The target, a carboxypeptidase-like regulatory domain-containing protein from Flavobacteriaceae, offers a chemically mixed site. Aromatic and aliphatic side chains lie among charged ones, spread across strands, loops and helices. A binder has to cover these greasy surfaces while finding partners for the polar groups it takes out of water. The candidate here is a 76-residue minibinder with three helices.

Target sequence: MQNIFLLVVLVFSLSLYSQNKGVIKGNIIDLEANGEPMLFANVQIKNTDWATQTNFNGNFELSGIEVGEYVLEVNFLGYETLEVPVNVTEDQITRVDKGMTAKTLSMVELTQKNSKAVTTAVASIEKEE

Starting binder sequence: DEEDEEELQQLIRKLVRAINKALRRIARKGNPAGRQRFIQMMRSFNQDAGDDDDVAQLARLVKMYKALKELFDDDD

Modelled complex:
């Protein structure tokens, strides 16, 4: 009788330990390129080591994520950072499908902080027609 | 002034479009080893992009553009 109770408690505890993870998937598009896939963007859960990249189709997957509330951060050089609140639930797929736009730079900040470096960088770039 | 800021924003947009056009060409055309090295480089550049201020972002963007130019001999 007592051994059966201990066995039931043990099995119940093991089930709770093993059933606490979910998945985040999604697609990131490049709004600067008419909605084409955003290739090789960094996709990270903020303040964690869970990270991946988008692939050739702009798709990403983060699996094995512990249940909880997070902020998904998507970075690509020269683009505004996406921050997307997500709620990961047990054995569920949370989808994040977003588009990214080019970063908006402040002329005041650029001219005050390091105007020589900015001028040199801009001068080294060839214009497209 | 505000006209200069608009001109800077247009330049940034043209630059990011040129970089992304080059990226798509590498993804389609590059050999497997070259693609893998390039993917690792993009990972490095993109991991810290969210923490940089605007001046640092511009500098890294120009660095990326120059690195991509070195990989191409004009038109492939």
């Amino acid at each position: 009788m007592q051994n059966i109770f201990l066995l039931v408690v043990l099995v119940f505890s093991l089930s709770l330990y093993s059933q606490n993870k979910g998945v985040i998937k999604g697609n990131i598009i490049d709004l600067e390129a008419n909605g084409e896939p955003m290739l090789f963007a960094n996709v990270q859960i903020k303040n964690t080591d869970w990270a991946t990249q988008t692939n050739f189709n702009g798709n990403f997957e983060l699996s094995g994520i512990e249940v909880g509330e997070y902020v998904l951060e998507v970075n690509f050089l020269g683009y505004e950072t996406l921050e997307v609140p997500v709620n990961v639930t047990e054995d569920q797929i949370t989808r994040v499908d977003k588009g990214m736009t080019a970063k908006t730079l402040s002329m005041v900040e650029l001219t005050q902080k390091n105007s020589k470096a900015v001028t040199t960088a801009v001068a080294s770039i060839e214009k497209e027609e | 002034d505000e006209e200069d800021e608009e001109e800077l924003q247009q330049l940034i947009r043209k630059l990011v479009r040129a970089i992304n056009k080059a990226l798509r060409r590498i993804a389609r055309k590059g050999n497997p080893a070259g693609r893998q090295r390039f993917i690792q480089m993009m990972r490095s550049f993109n991991q810290d992009a969210g923490d940089d201020d605007d001046v640092a972002q511009l500098a890294r963007l120009v660095k990326m553009y120059k690195a991509l130019k070195e990989l191409f001999d004009d038109d492939d």

All structures and binding effects are computed, and none is measured. Each design mutates the parent sequence, meaning the best binder so far, and is compared with it. The parent stays the same unless a replacement is stated.

## Design 1: position 9

Mutating Q to E at position 9, in the first helix, reduces predicted binding. Binder Q9 lies against target T104 and hydrogen-bonds to the backbone of L105. The mutant cannot be placed reliably, but a carboxylate lacks the amide's hydrogen-bond donor and may suit this backbone poorly.

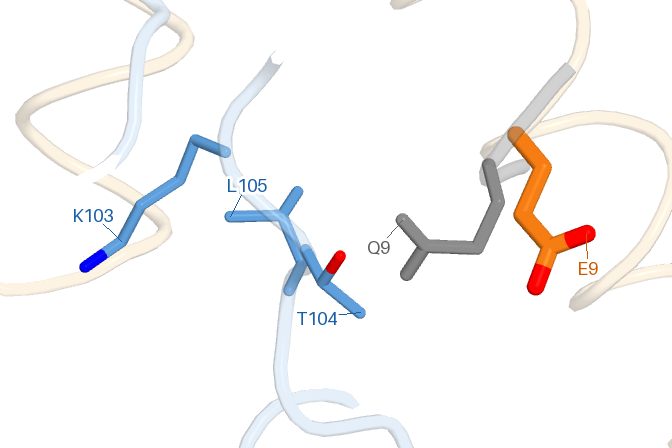
Q to E at position 9 near target K103, T104 and L105, with the old side chain gray, the new one orange and target residues blue. Here and below, any dashes link polar atoms that lie close in one sampled model; the discussion ignores those that don't recur across predictions.

## Design 2: position 4

With D to S at position 4, predicted binding is essentially unchanged. Binder D4, in the N-terminal loop, only grazes target M107, and serine finds no lasting partner, so little seems to be at stake.

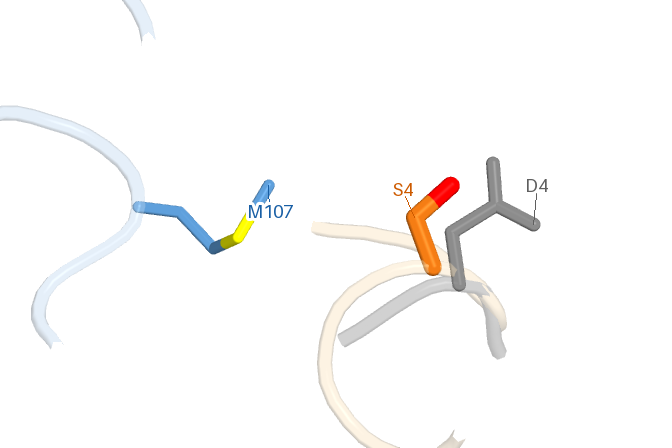
D to S at position 4 near target M107.

## Design 3: position 5

E to F at position 5 is predicted to strengthen binding. The glutamate, in the first helix, touches target M107 and hydrogen-bonds to its backbone. Phenylalanine gives up that bond but spreads across target L105, S106, M107 and L110, a largely nonpolar patch that probably suits a ring better than a charge. This design becomes the parent sequence.

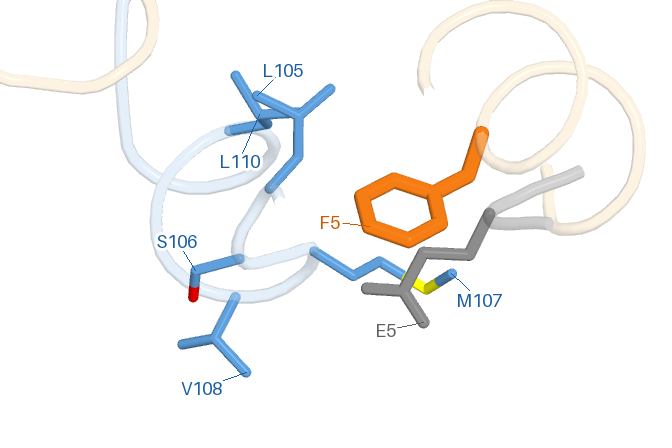
E to F at position 5 beside target L105, M107 and L110.

## Design 4: positions 17, 53 and 61

R to N at position 17, D to F at 53 and L to W at 61 together make predicted affinity fall sharply. In the parent, binder R17 and D53 form salt bridges with target E32 and K113, respectively, while binder L61 rests on target L77 and G78. Lost charges or tryptophan's bulk could be responsible, but no dependable model of the complex emerges.

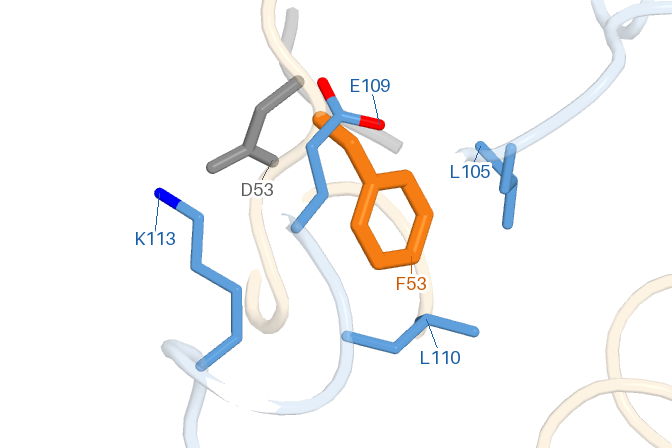
D to F at position 53 near target E109, L110 and K113.

## Design 5: positions 55, 58 and 62

Predicted binding is reduced by V to K at position 55, L to I at 58 and V to A at 62, all in the third helix. The lysine trades contact with target K113 for a backbone hydrogen bond to N114, and the isoleucine adds contact with target L105. The alanine no longer reaches target I125, and binder D53 loses its salt bridge. No single cause can be separated out.

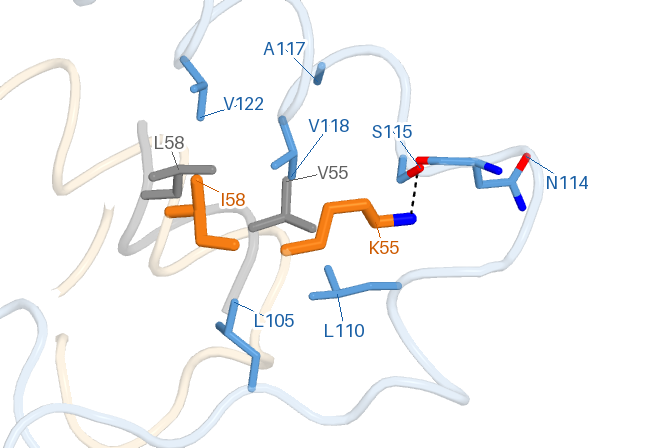
V to K at position 55 and L to I at 58 near target L105, N114 and V118.

## Design 6: position 15

L to V at position 15 greatly weakens predicted binding. Leucine reaches from the first helix to target I125, which the shorter valine hardly meets. Binder R17 also loses its polar bonds to target E32, suggesting that leucine's length helps seat the helix.

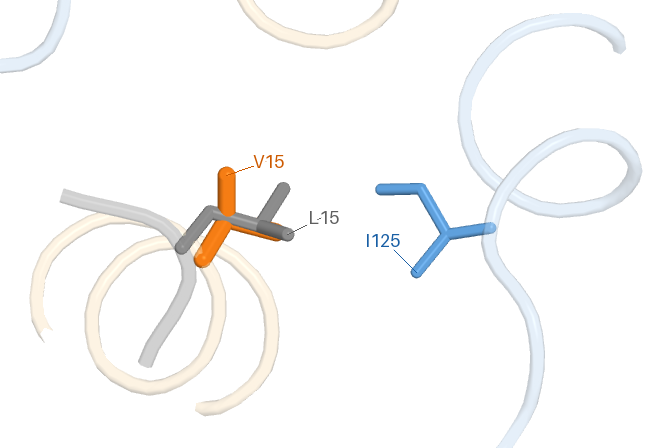
L to V at position 15 opposite target I125.

## Design 7: position 50

Predicted affinity falls with G to S at position 50, in the second helix. The glycine backbone hydrogen-bonds to target N75, whereas serine only brushes E73 and N75. A side chain may hinder close approach to this target strand.

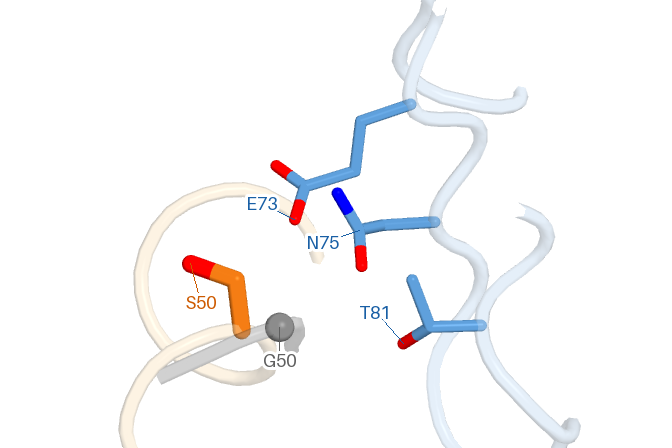
G to S at position 50 near target E73 and N75.

## Design 8: position 3

With E to L at position 3, predicted binding is improved. The loop glutamate has no regular partner and leucine merely skims target S115, so direct contacts do not explain the gain. Shedding a charge from the acidic N-terminus may help. The mutation joins the parent sequence.

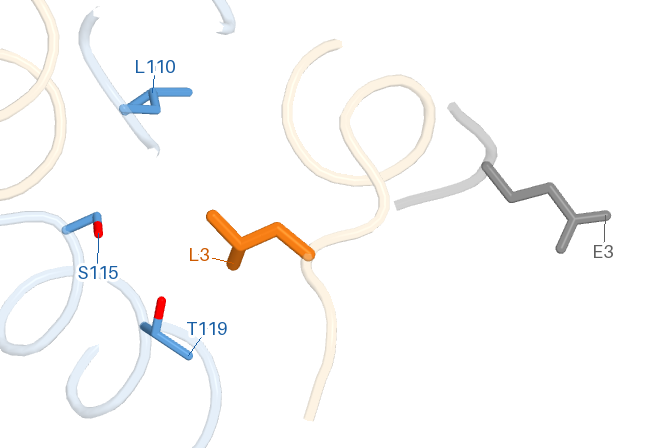
E to L at position 3 near target L110, S115 and T119, with the old binder overlaid on the new pose.

## Design 9: position 54

D to S at position 54 is predicted to weaken binding severely. The aspartate, in the third helix, forms a salt bridge with target K103 and lies against L105. Serine keeps the hydrogen bonds involving the target S106 backbone and E109 but loses both of those contacts. They apparently outweigh any repulsion between the aspartate and target E109.

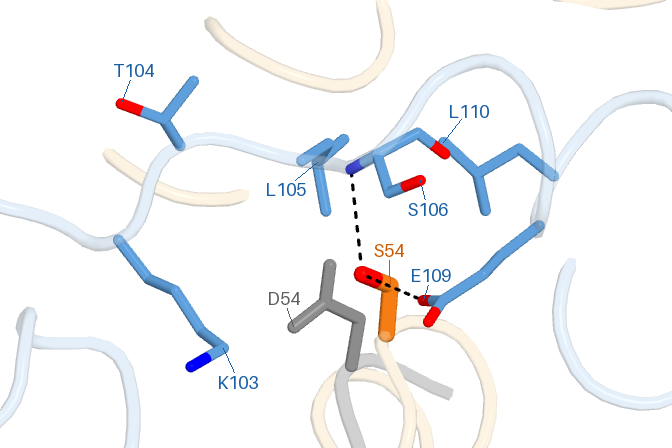
D to S at position 54 among target K103, L105, S106 and E109.

## Design 10: positions 5, 47 and 66

Combining F to L at position 5, Q to L at 47 and K to A at 66 reduces predicted binding greatly. Binder L5 touches target L105 and M107 but misses L110, which the ring covers. Position 47 loses contact with target N42, and position 66 its hydrogen bond to target S124. Any of these losses may contribute.

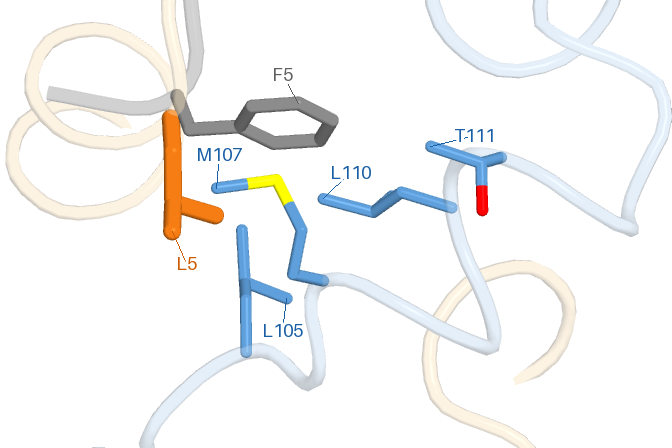
F to L at position 5 beside target L105, M107 and L110.

## Design 11: position 50

G to R at position 50 lowers predicted affinity. Glycine makes only faint contact with target N75 in this parent, while arginine gains a hydrogen bond to target Q44 and a salt bridge with E73. Those gains do not explain the decline, but the serine and arginine results both fit a preference for no side chain.

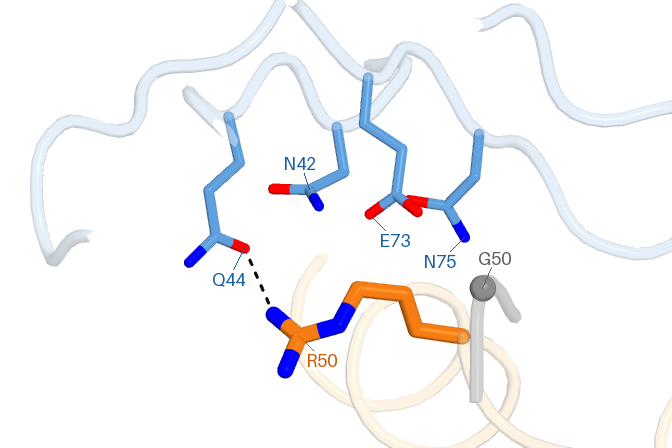
G to R at position 50 near target Q44, E73 and N75.

## Design 12: positions 12, 62 and 65

Predicted affinity rises with I to V at position 12, V to G at 62 and Y to R at 65. The smaller residues loosen their contacts, the valine with target L105 and the glycine with target A121 and I125. Arginine keeps tyrosine's contact with target I125, extends to K127 and hydrogen-bonds to the S124 backbone. That reach is a plausible benefit, though no design isolates it. All three mutations enter the parent sequence.

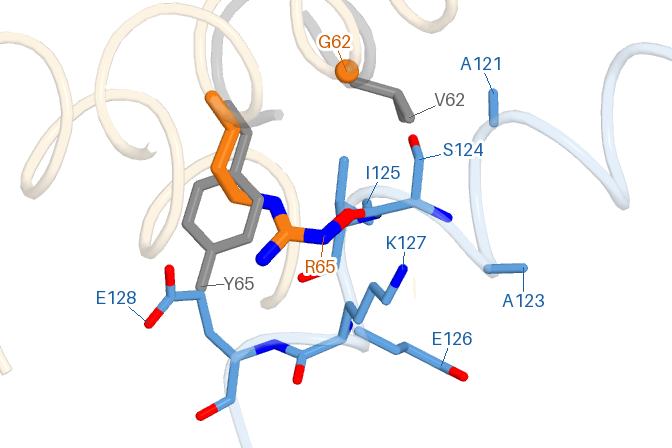
Y to R at position 65 and V to G at 62 near target A121, S124, I125 and K127.

## Design 13: position 16

V to R at position 16 causes a large drop in predicted binding. Valine sits on target G78 and Y79, whereas arginine leaves G78 for Y79 and A102. Binder F5 and L8 also lose hydrophobic contacts, so the long, charged side chain may unsettle the first helix.

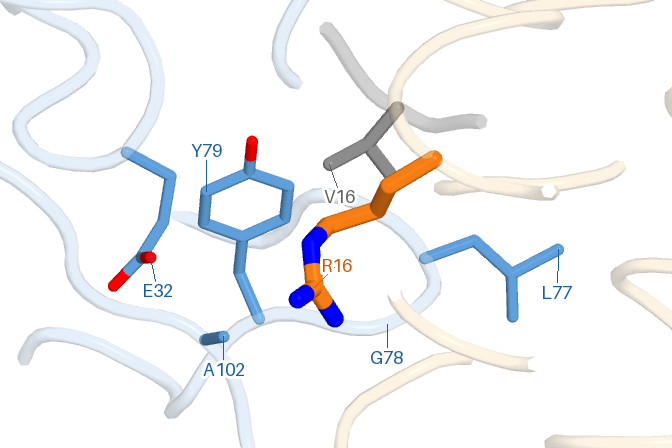
V to R at position 16 near target G78, Y79 and A102.

## Design 14: positions 45, 57 and 62

F to V at position 45, Q to R at 57 and G to L at 62 are predicted to weaken binding greatly. Position 45 still meets target L77, and the leucine gains contact with target A121 and I125. Arginine exchanges glutamine's hydrogen bond to the target G78 backbone for one to T104 and brings positive charge near target K103, whose salt bridge with binder D54 disappears. This disruption is a possible cause, though not an isolated one.

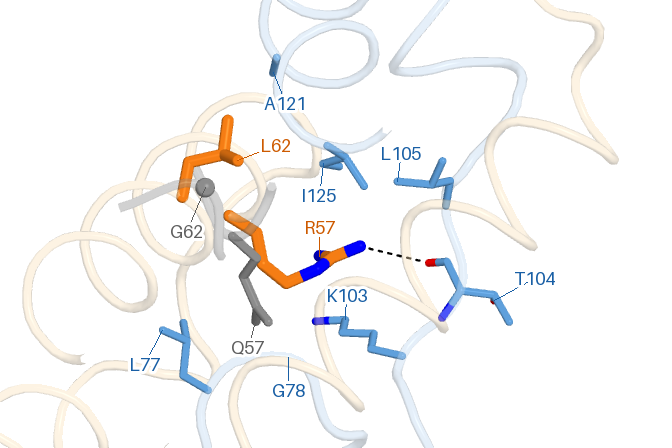
Q to R at position 57 and G to L at 62 near target G78, K103, A121 and I125.

## Design 15: positions 2, 39 and 53

With E to D at position 2, I to M at 39 and D to N at 53, predicted binding is reduced. Neither acid at position 2 engages the target. Methionine keeps contact with target F40 and adds a hydrogen bond from its own backbone to target Q53. The neutral asparagine loses the salt bridge to target K113, although its share of the decline is unknown.

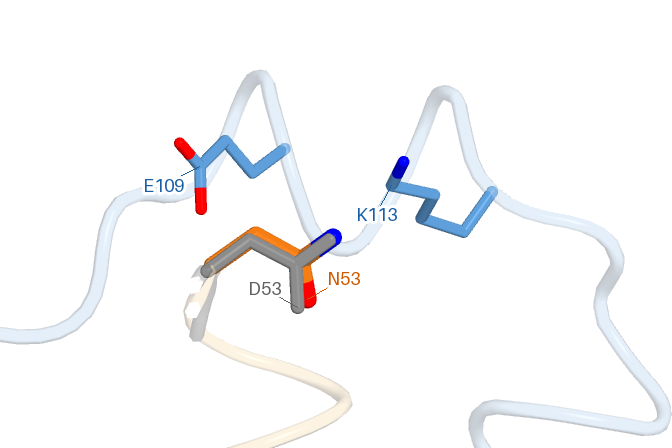
D to N at position 53 near target E109 and K113.

## Design 16: position 39

On its own, I to M at position 39 also lowers predicted affinity, so it could account for the previous result. The second helix again keeps target F40 and gains the bond to Q53, leaving the decline unexplained by local contacts. Branched isoleucine may fit the ring better than flexible methionine.

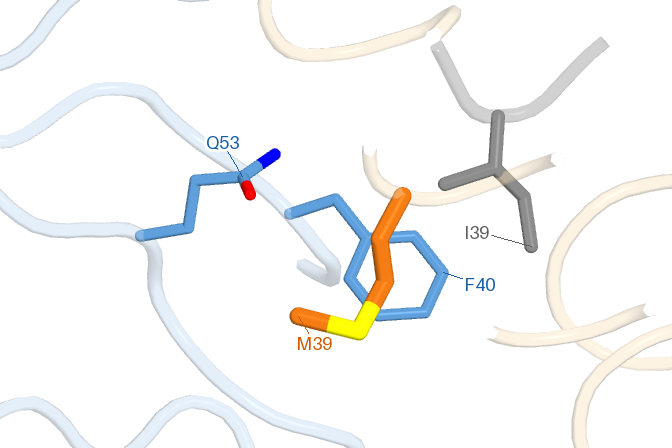
I to M at position 39 beside target F40 and Q53.

## Design 17: position 12

Predicted affinity falls steeply with V to H at position 12. Valine touches the target only lightly, while histidine presses against target G78, K103 and L105, and binder Q57 loses contact with K103. Since isoleucine and valine are both accommodated, the polar ring probably fits this space poorly.

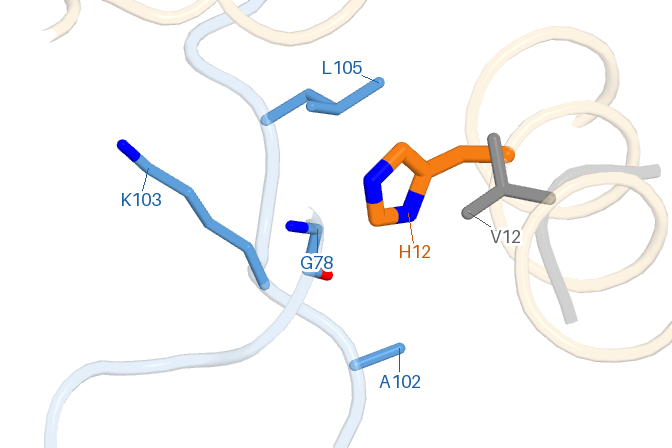
V to H at position 12 near target G78, K103 and L105.

## What the target asks of a binder

Design 12 is the best overall, with predicted binding greatly improved over the start and a confidently modelled interface. It carries E to L at position 3, E to F at 5, I to V at 12, V to G at 62 and Y to R at 65.

Final binder sequence: DELDFEELQQLVRKLVRAINKALRRIARKGNPAGRQRFIQMMRSFNQDAGDDDDVAQLARLGKMRKALKELFDDDD

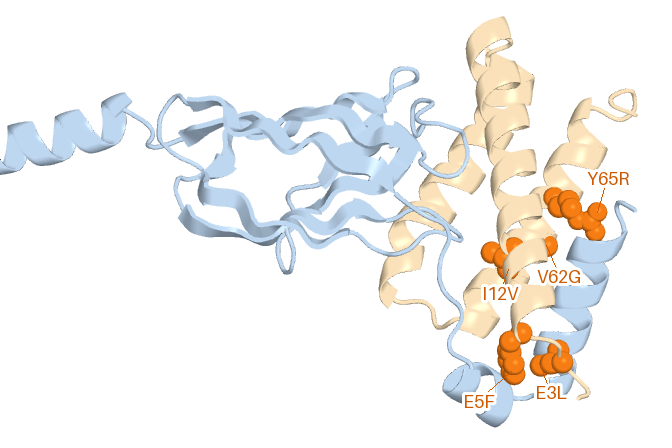
The final complex, with the target pale blue, the binder pale orange and side chains that differ from the start as orange spheres.

The predictions favor well-fitted nonpolar residues along the first helix: binder F5 over target M107 and L110, L15 reaching target I125, V16 on target G78 and Y79, and an aliphatic residue at position 12. They also favor leucine over glutamate at position 3, isoleucine at 39 and glycine at 50.

Among polar residues, they favor binder Q9 against the target backbone and binder D54 paired with target K103. Binder R17, D53, Q57 and R65 also make polar bonds, but are tested only in combination. Target F76 and L77 remain covered by the binder, with L77 held between the second and third helices.

The changes to avoid, on these predictions, are a charge at position 9 or 16, a polar ring at 12, a shorter side chain at 15 and loss of the acid at 54. Added contacts alone are a poor guide, since new bonds at positions 39 and 50 accompany lower predicted affinity.